The starting design was a 70-residue minibinder that lay against a DUF5615 domain-containing protein from Chloroflexota, using its first helix and second strand.

Target sequence: MGDSGLSLRFLTDEDVPRSTARVLRDAGFDAVDVRDVGLRGKSDAQVYAFAQHENRLLITCDLGFSNILNFPPAESAGLLVVRIPDSEPIDVFNHEVLQAVTEIGENLRQHLAIVEKGKVRLRG

Starting binder sequence: QSELIVITVRELRRIIRRALRRFRRRRDDEDPDSWLWVYIDRDNGRLTIRYYNRYYKEYEEEEFAFKLKQ

In silico complex, binder last:
């Protein structure tokens, strides 16, 4: 069981800016982008399974991952669904992700979080 | 209105963890509204815990005004 001493590990989906993984790495997390691990163009199920196998929290913009019947958070390292309008700068996207990860911390493990501009909600 | 709590990120995480442990029981995973939810609204400085109260058969919310400190 993780305490605050275990670092969260992330996988960023193809619809997430490639820079998001870099921002997370700069903040001290183990983060990789699907495009860098041979998952480009893979289905949602394949991406979820890879994240699950690698014990990585999946970060995605695809609201389909919030369907807990199809993608149970408890059977994964966790899910972070980002709902920020495409009109917002990438820096805003990355800031909101980093803020949510920082504020929730280890409570993200095996849970679903939904990130919006200036706010985040965590399903228990 | 609740009083403003001035807390560290570590204290915020502890509040969230306690909520997750306290309210996890006897929920229907097929009903999204039966879930425990924690809302962090940075713009308005609000932390909300929404849960189903099985005794009253209704949803309740606990809400805190908060500000993060170093």
């Amino acid at each position: 069981m993780g305490d605050s001493g275990l670092s969260l590990r992330f996988l960023t989906d193809e619809d997430v800016p490639r820079s998001t993984a870099r921002v997370l790495r700069d903040a001290g997390f183990d983060a990789v982008d699907v495009r860098d691990v041979g998952l480009r163009g893979k289905s949602d199920a394949q991406v979820y399974a890879f994240a699950q196998h690698e014990n990585r929290l999946l970060i995605t913009c695809d609201l389909g991952f919030s369907n807990i019947l199809n993608f149970p958070p408890a059977e994964s390292a966790g899910l972070l669904v980002v709902r920020i309008p495409d009109s917002e700068p990438i820096d805003v996207f990355n800031h909101e992700v980093l803020q949510a990860v920082t504020e929730i911390g280890e409570n993200l493990r095996q849970h679903l979080a939904i990130v919006e501009k200036g706010k985040v909600r965590l399903r228990g | 209105q609740s009083e403003l709590i001035v807390i560290t990120v570590r204290e915020l995480r502890r509040i969230i963890r306690r909520a997750l442990r306290r309210f996890r029981r006897r929920r229907d995973d097929e009903d999204p509204d039966s879930w425990l939810w924690v809302y962090i609204d940075r713009d308005n400085g609000r932390l909300t815990i929404r849960y189903y109260n099985r005794y009253y058969k209704e949803y309740e919310e606990e809400e805190f005004a908060f500000k993060l400190k170093q």

All structures and binding effects described here were computed, and none was measured.

The binder's second strand paired with the target's last strand, with backbone hydrogen bonds running from binder L36, V38, I40 and R42 to target G124, L122, V120 and G118, respectively. Binder W37 and Y39 lay against target R121, and binder R42 formed salt bridges with target E96 and E103. Alongside, the binder's helix laid V9, L12, R13, I16 and L20 across target T102, E103, G105, N107 and H111. Each trial edited the current lead, the best design up to that point.

## Trial 1: Helix and strand

For the binder carrying V9T, L20V, W37T and Y39K, predicted association was strongly disfavored relative to the starting design. No reliable pose emerged. Binder L20 and W37 had each touched several target residues, so smaller replacements probably removed useful packing, while the new lysine risked repulsion from target R121. No single edit could be blamed.

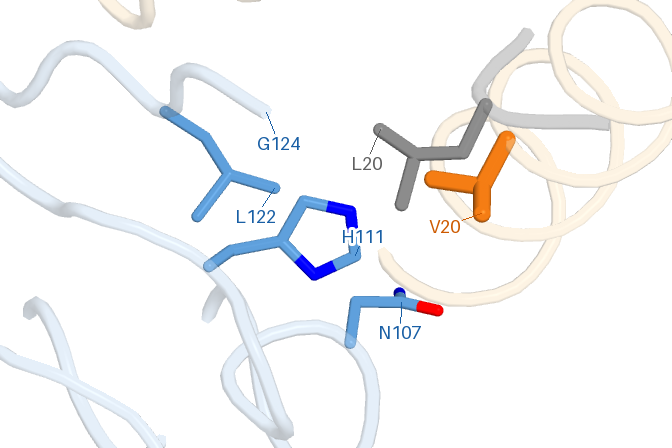
Binder L20V near target N107, H111, L122 and G124, with the old side chain gray, the new one orange and target residues blue. Here and below, any dashes link polar atoms that lie close in one sampled model; the text follows the consensus of the predictions, so the two can differ.

## Trial 2: Along the helix

According to the prediction, L12H, R13E, L20D and R24S made the binder much worse at holding the target. The model could not place it with confidence. Binder L12 and L20 had supplied nonpolar packing, and R13 a hydrogen bond to the backbone of target T102. Acids and a histidine may have suited this face poorly, since burying polar groups without partners is costly.

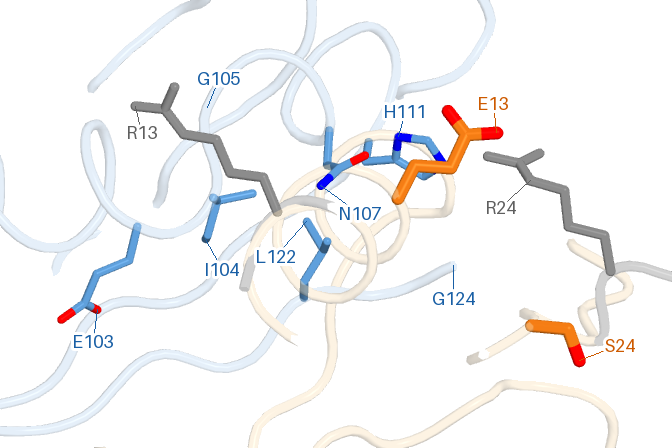
Binder R13E and R24S, overlaid on the lead's pose, with target E103, G105, N107 and H111.

## Trial 3: Positions 20, 24 and 40

With L20F, R24Y and I40N present, the binder's hold was predicted to loosen greatly. Its position became uncertain. Binder I40 had rested against target E103 and V120, where asparagine would offer less nonpolar surface, and phenylalanine may have crowded the site of binder L20. Binder R24 had made no lasting contact.

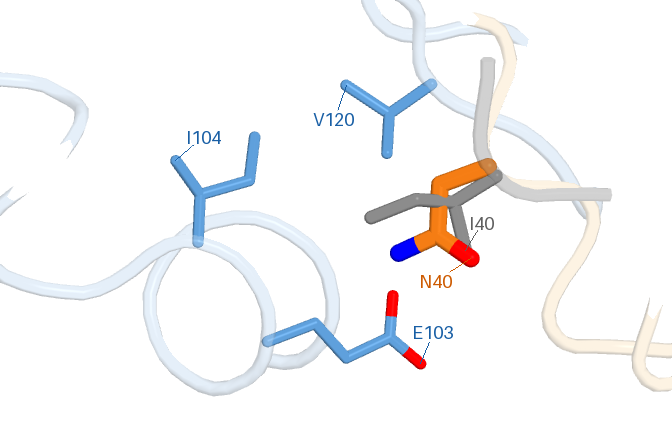
Binder I40N, overlaid on the lead's pose, with target E103, I104 and V120.

## Trial 4: Position 36

For L36F, the model expected binding to fall. Binder L36 had packed against target G124 and hydrogen-bonded to its backbone, whereas the phenylalanine only grazed target L122 and R123. Binder Y39 gained contact with target K119, and binder R27 no longer sat near the like charge of target R123, but these apparently did not make up for a looser end to the strand pairing.

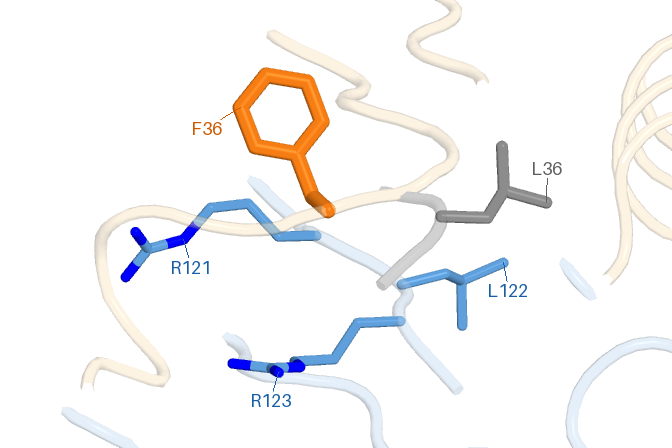
Binder L36F, with the old binder overlaid on the new pose, beside target R121, L122 and R123.

## Trial 5: Positions 13, 16 and 24

The forecast was that R13H, I16E and R24S weakened binding severely. No dependable pose remained. Binder R13 and I16 had both met target N107, one through a backbone hydrogen bond and the other through packing. Histidine may have lacked arginine's reach toward target T102, and glutamate put a charge where a hydrocarbon had been.

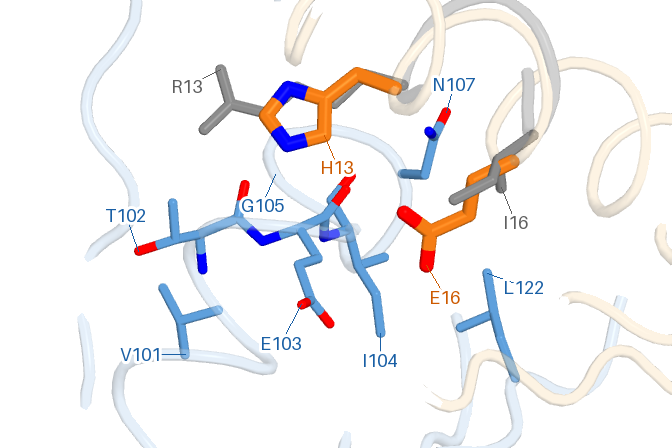
Binder R13H and I16E, overlaid on the lead's pose, with target T102, G105 and N107.

## Trial 6: Positions 13, 30 and 36

Modelling R13N, E30D and L36F suggested far poorer binding. Again the placement was unreliable. Binder E30 had only brushed target L69, and L36F had already been unfavorable alone. The short asparagine may have added to the loss by failing to reach the backbone of target T102.

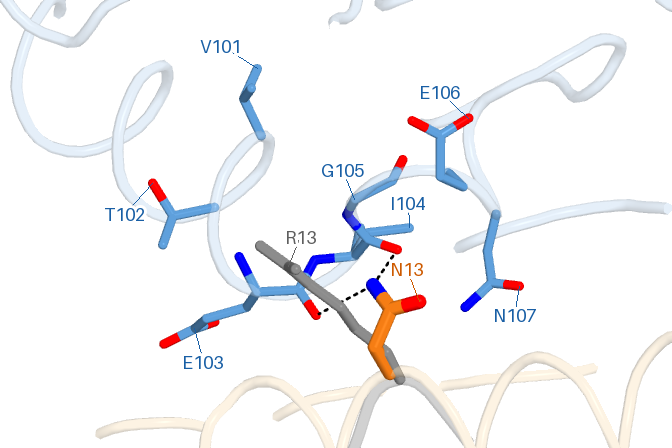
Binder R13N beside target T102, G105 and N107.

## Trial 7: Position 39

For the binder carrying Y39E, predicted association was favored over the starting design. The tyrosine had simply lain against target R121. Glutamate kept that packing and added a salt bridge to target K119. These two basic residues project from the same face of the target strand, so charge complementarity was the likely benefit. Binder R27 also lost its close approach to target R123. Y39E was carried forward in the current lead.

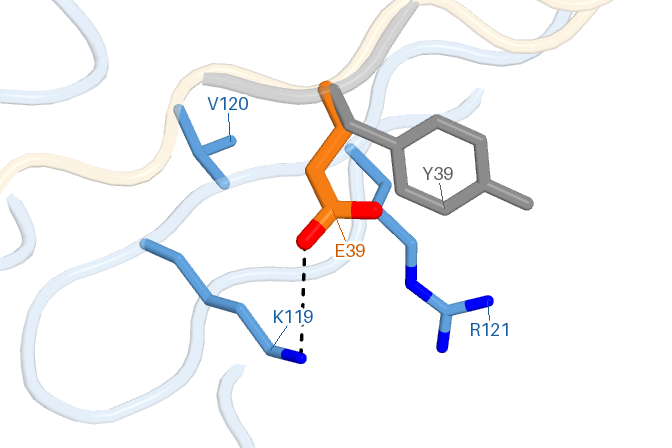
Binder Y39E opposite target K119, V120 and R121.

## Trial 8: The second strand

According to the prediction, W37Y, E39Y and I40F left the binder much worse at holding the target. The model settled on no trustworthy pose. Restoring tyrosine at binder position 39 gave up the salt bridge, but the starting design had docked without it. The smaller ring at 37 or the bulkier one at 40, beside target E103 and V120, therefore probably contributed.

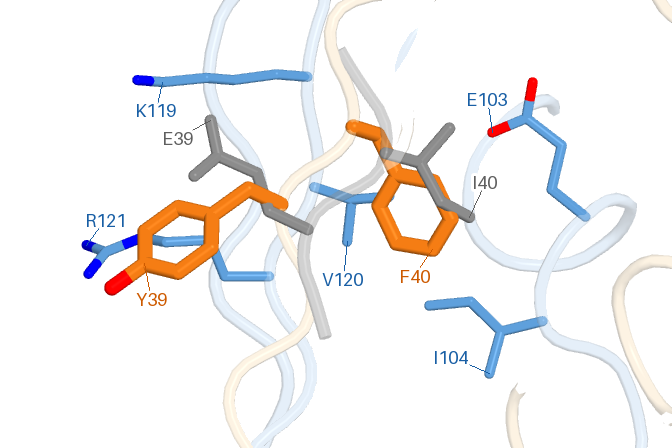
Binder I40F and E39Y, overlaid on the lead's pose, with target E103, K119, V120 and R121.

## Trial 9: Position 20

With L20I present, the hold was predicted to loosen. Isoleucine touched target N107 and H111 just as leucine had, but binder W37 lost its packing on target I114 and L122. Isoleucine branches closer to the backbone, and that difference in shape may have shifted how the helix and strand sat together.

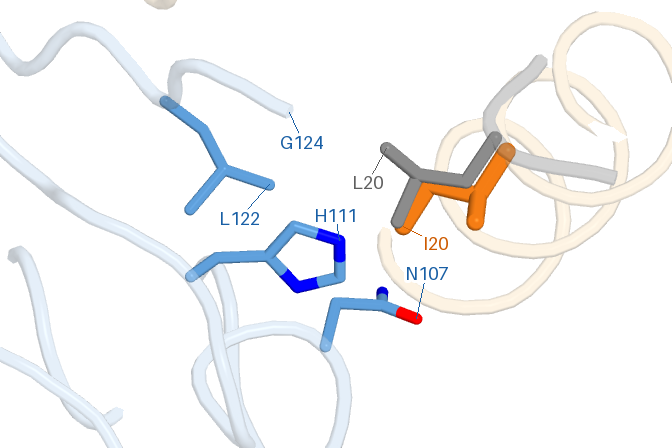
Binder L20I near target N107, H111, L122 and G124.

## Trial 10: Positions 17, 36 and 68

For R17M, L36F and L68F, the model expected binding to fall. Binder position 17 still only skimmed target N107. This time binder F36 kept the backbone bond to target G124 and packed against it, so phenylalanine did not necessarily break the pairing. Binder F68 gained packing on target E103, yet binder W37 lost touch with target I114 and L122. The added contacts were not enough to displace the current lead.

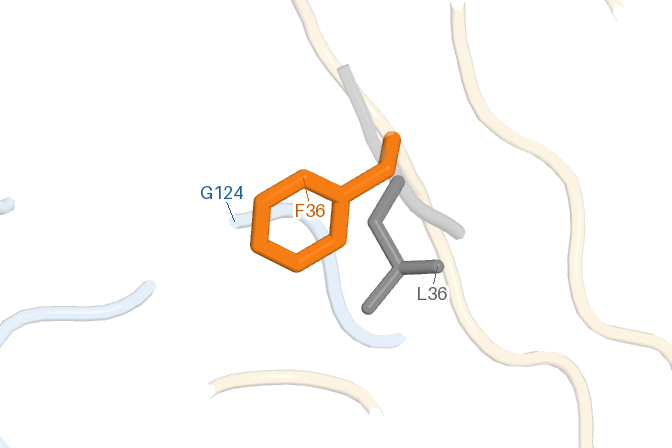
Binder L36F beside target G124.

## Trial 11: Position 23

F23L was forecast to weaken binding greatly. In the current lead, binder F23 rested against target G124, and leucine did the same, so the contacts did not explain the loss. The ring may have helped support the binder's own fold.

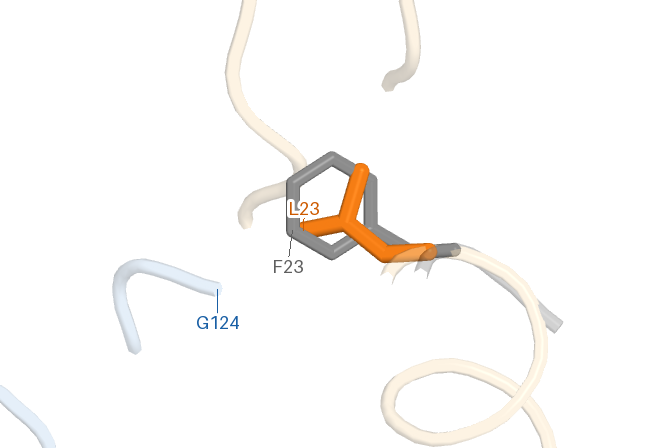
Binder F23L beside target G124.

## Trial 12: Positions 13, 21 and 66

Modelling R13Q, R21E and F66Y suggested better binding. Binder Q13 kept the hydrogen bond to the backbone of target T102 and the backbone bond to target N107, while its packing moved from target G105 to I104. Glutamine is a fairly long, flexible donor, which may explain why it could stand in for arginine. Binder R42 also gained contact with target Q99. Binder positions 21 and 66 made no persistent target contact, but their share of the gain could not be separated. All three edits joined Y39E in the current lead.

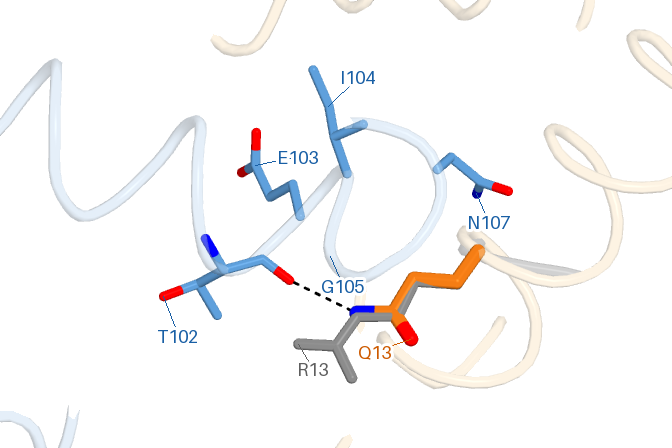
Binder R13Q among target T102, E103, I104, G105 and N107.

## Trial 13: Positions 20, 38, 43 and 68

For the binder carrying L20A, V38D, D43E and L68D, predicted association was strongly disfavored relative to the current lead. No convincing pose was found. Binder V38 had paired with target L122 through its backbone, and aspartate, a poor strand former, may have undermined that pairing. Alanine also removed most of the side chain that had met target N107 and H111. Binder D43 and L68 had been only marginal contacts.

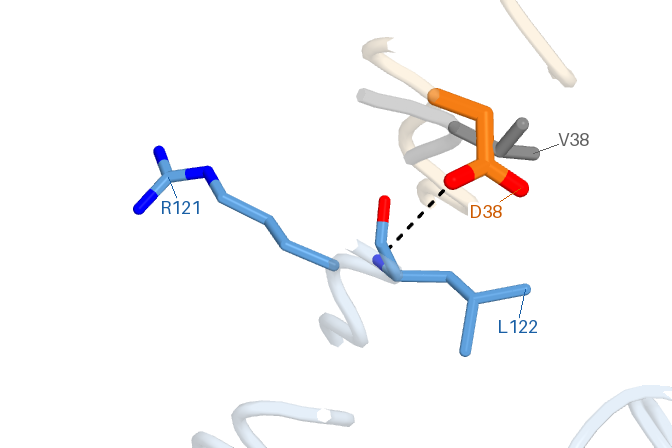
Binder V38D opposite target R121 and L122.

## Trial 14: Positions 16, 38 and 42

According to the prediction, I16M, V38Y and R42N made the binder far worse at holding the target. The docking became uncertain. Binder R42 had bridged to target E96 and E103, which a short, neutral asparagine could not replicate. The large tyrosine in the paired strand, or methionine in place of the isoleucine touching target N107, may also have mattered.

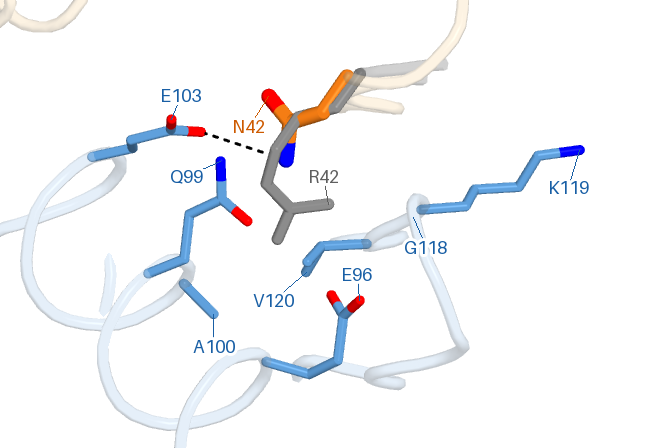
Binder R42N near target E96, Q99, E103 and G118.

## Trial 15: Position 68

With L68I present, the hold was predicted to loosen. Binder L68 had just reached target E103, and isoleucine made no regular contact. Binder F23 lost its packing on target G124, and binder E39 its packing on target K119. Meanwhile, binder R27 gained a hydrogen bond to target G124, and binder P32 met target I68 and R123. Such distant changes suggested that the edit altered the binder's overall seating.

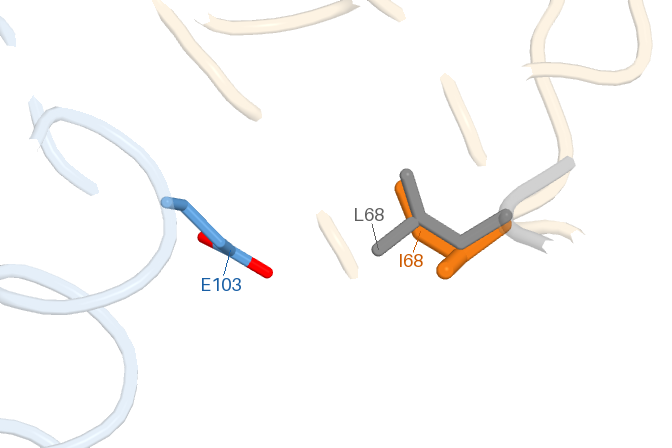
Binder L68I near target E103.

## Trial 16: Helix, strand and loop

For I16T, R27N, I40N and D43S, the model expected binding to fall sharply. Binder T16 still touched target N107, and binder N27 grazed target G124. Binder N40 kept its backbone bond to target V120 but traded packing for a hydrogen bond to target E103, while binder S43 gained a backbone bond to target G118. However, binder V9, L12 and E39 lost packing on target T102, E103 and K119, respectively. The new hydrogen bonds apparently could not replace that close fit.

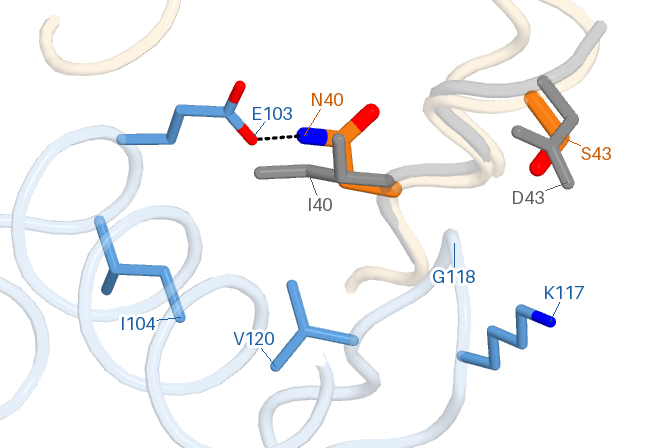
Binder I40N and D43S with target E103, K117, G118 and V120.

## Trial 17: Position 23

F23L, now made in the lead from trial 12, was forecast to weaken binding greatly. Here leucine lost the contact with target G124, and binder E39 and I40 lost packing on target K119 and E103. Binder R27, W35 and D41 gained contacts with target G124, I68 and K119, respectively. Since leucine had fared as poorly in trial 11 while still touching G124, an indirect role for the ring seemed the better explanation.

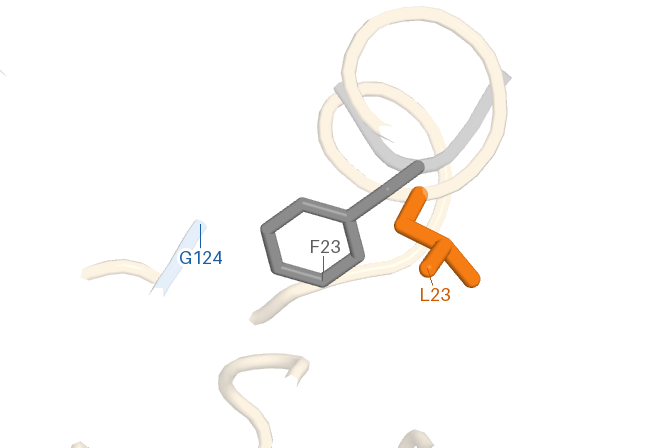
Binder F23L near target G124.

## Trial 18: Positions 3, 12, 37 and 62

Modelling E3P, L12M, W37M and E62T suggested better binding. Binder M12 packed on target E103 as leucine had. Binder M37 kept contact with target R121 and R123, where a flexible methionine could lie along the arginines' hydrocarbon stems, but gave up tryptophan's contacts with target I114 and L122. Binder positions 3 and 62 remained without stable contacts, and binder F23 and R42 lost packing on target G124 and Q99. The contacts did not account for the gain, and no one edit could be credited. All four were kept.

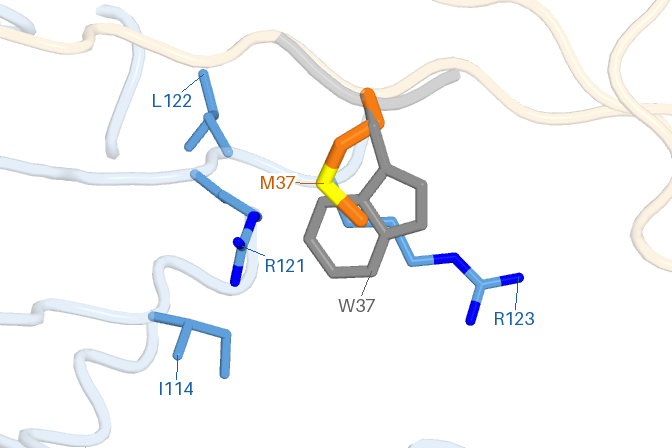
Binder W37M with target I114, R121, L122 and R123.

## The best design

The design from trial 18 was the best overall. It carried E3P, L12M, R13Q, R21E, W37M, Y39E, E62T and F66Y, had a confidently modelled interface, and was predicted to bind far better than the starting design.

Final binder sequence: QSPLIVITVREMQRIIRRALERFRRRRDDEDPDSWLMVEIDRDNGRLTIRYYNRYYKEYEETEFAYKLKQ

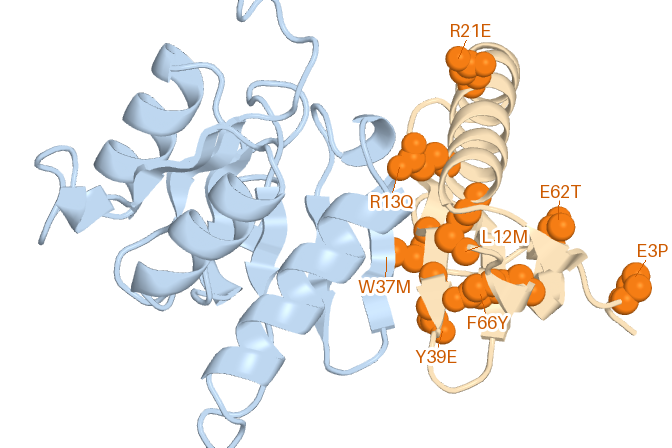
The whole final complex, with the target pale blue, the binder pale orange and side chains that differ from the start as orange spheres.

## What the predictions favor

The predictions favored a binder strand paired with target G118 through G124, using the backbones of binder positions 36, 38, 40 and 42. The best design kept leucine at 36, valine at 38 and isoleucine at 40, with tryptophan or methionine serving at 37. Charges were favored where they had partners. Binder E39 faced target K119 and R121, forming its salt bridge with R121 in the final model, and binder R42 paired with target E96 and E103.

On the binder's helix, the favored designs had nonpolar residues at 9, 12, 16 and 20 to cover target T102, E103 and N107, and a long hydrogen-bond donor at 13, glutamine or arginine, to reach the backbone of target T102.

Single edits argued against the binder substitutions L20I, L36F, L68I and especially F23L, even though all kept the side chain nonpolar. The predictions also disfavored putting acids or small polar residues at the packing positions, and removing binder R42, though that evidence came only from combined edits.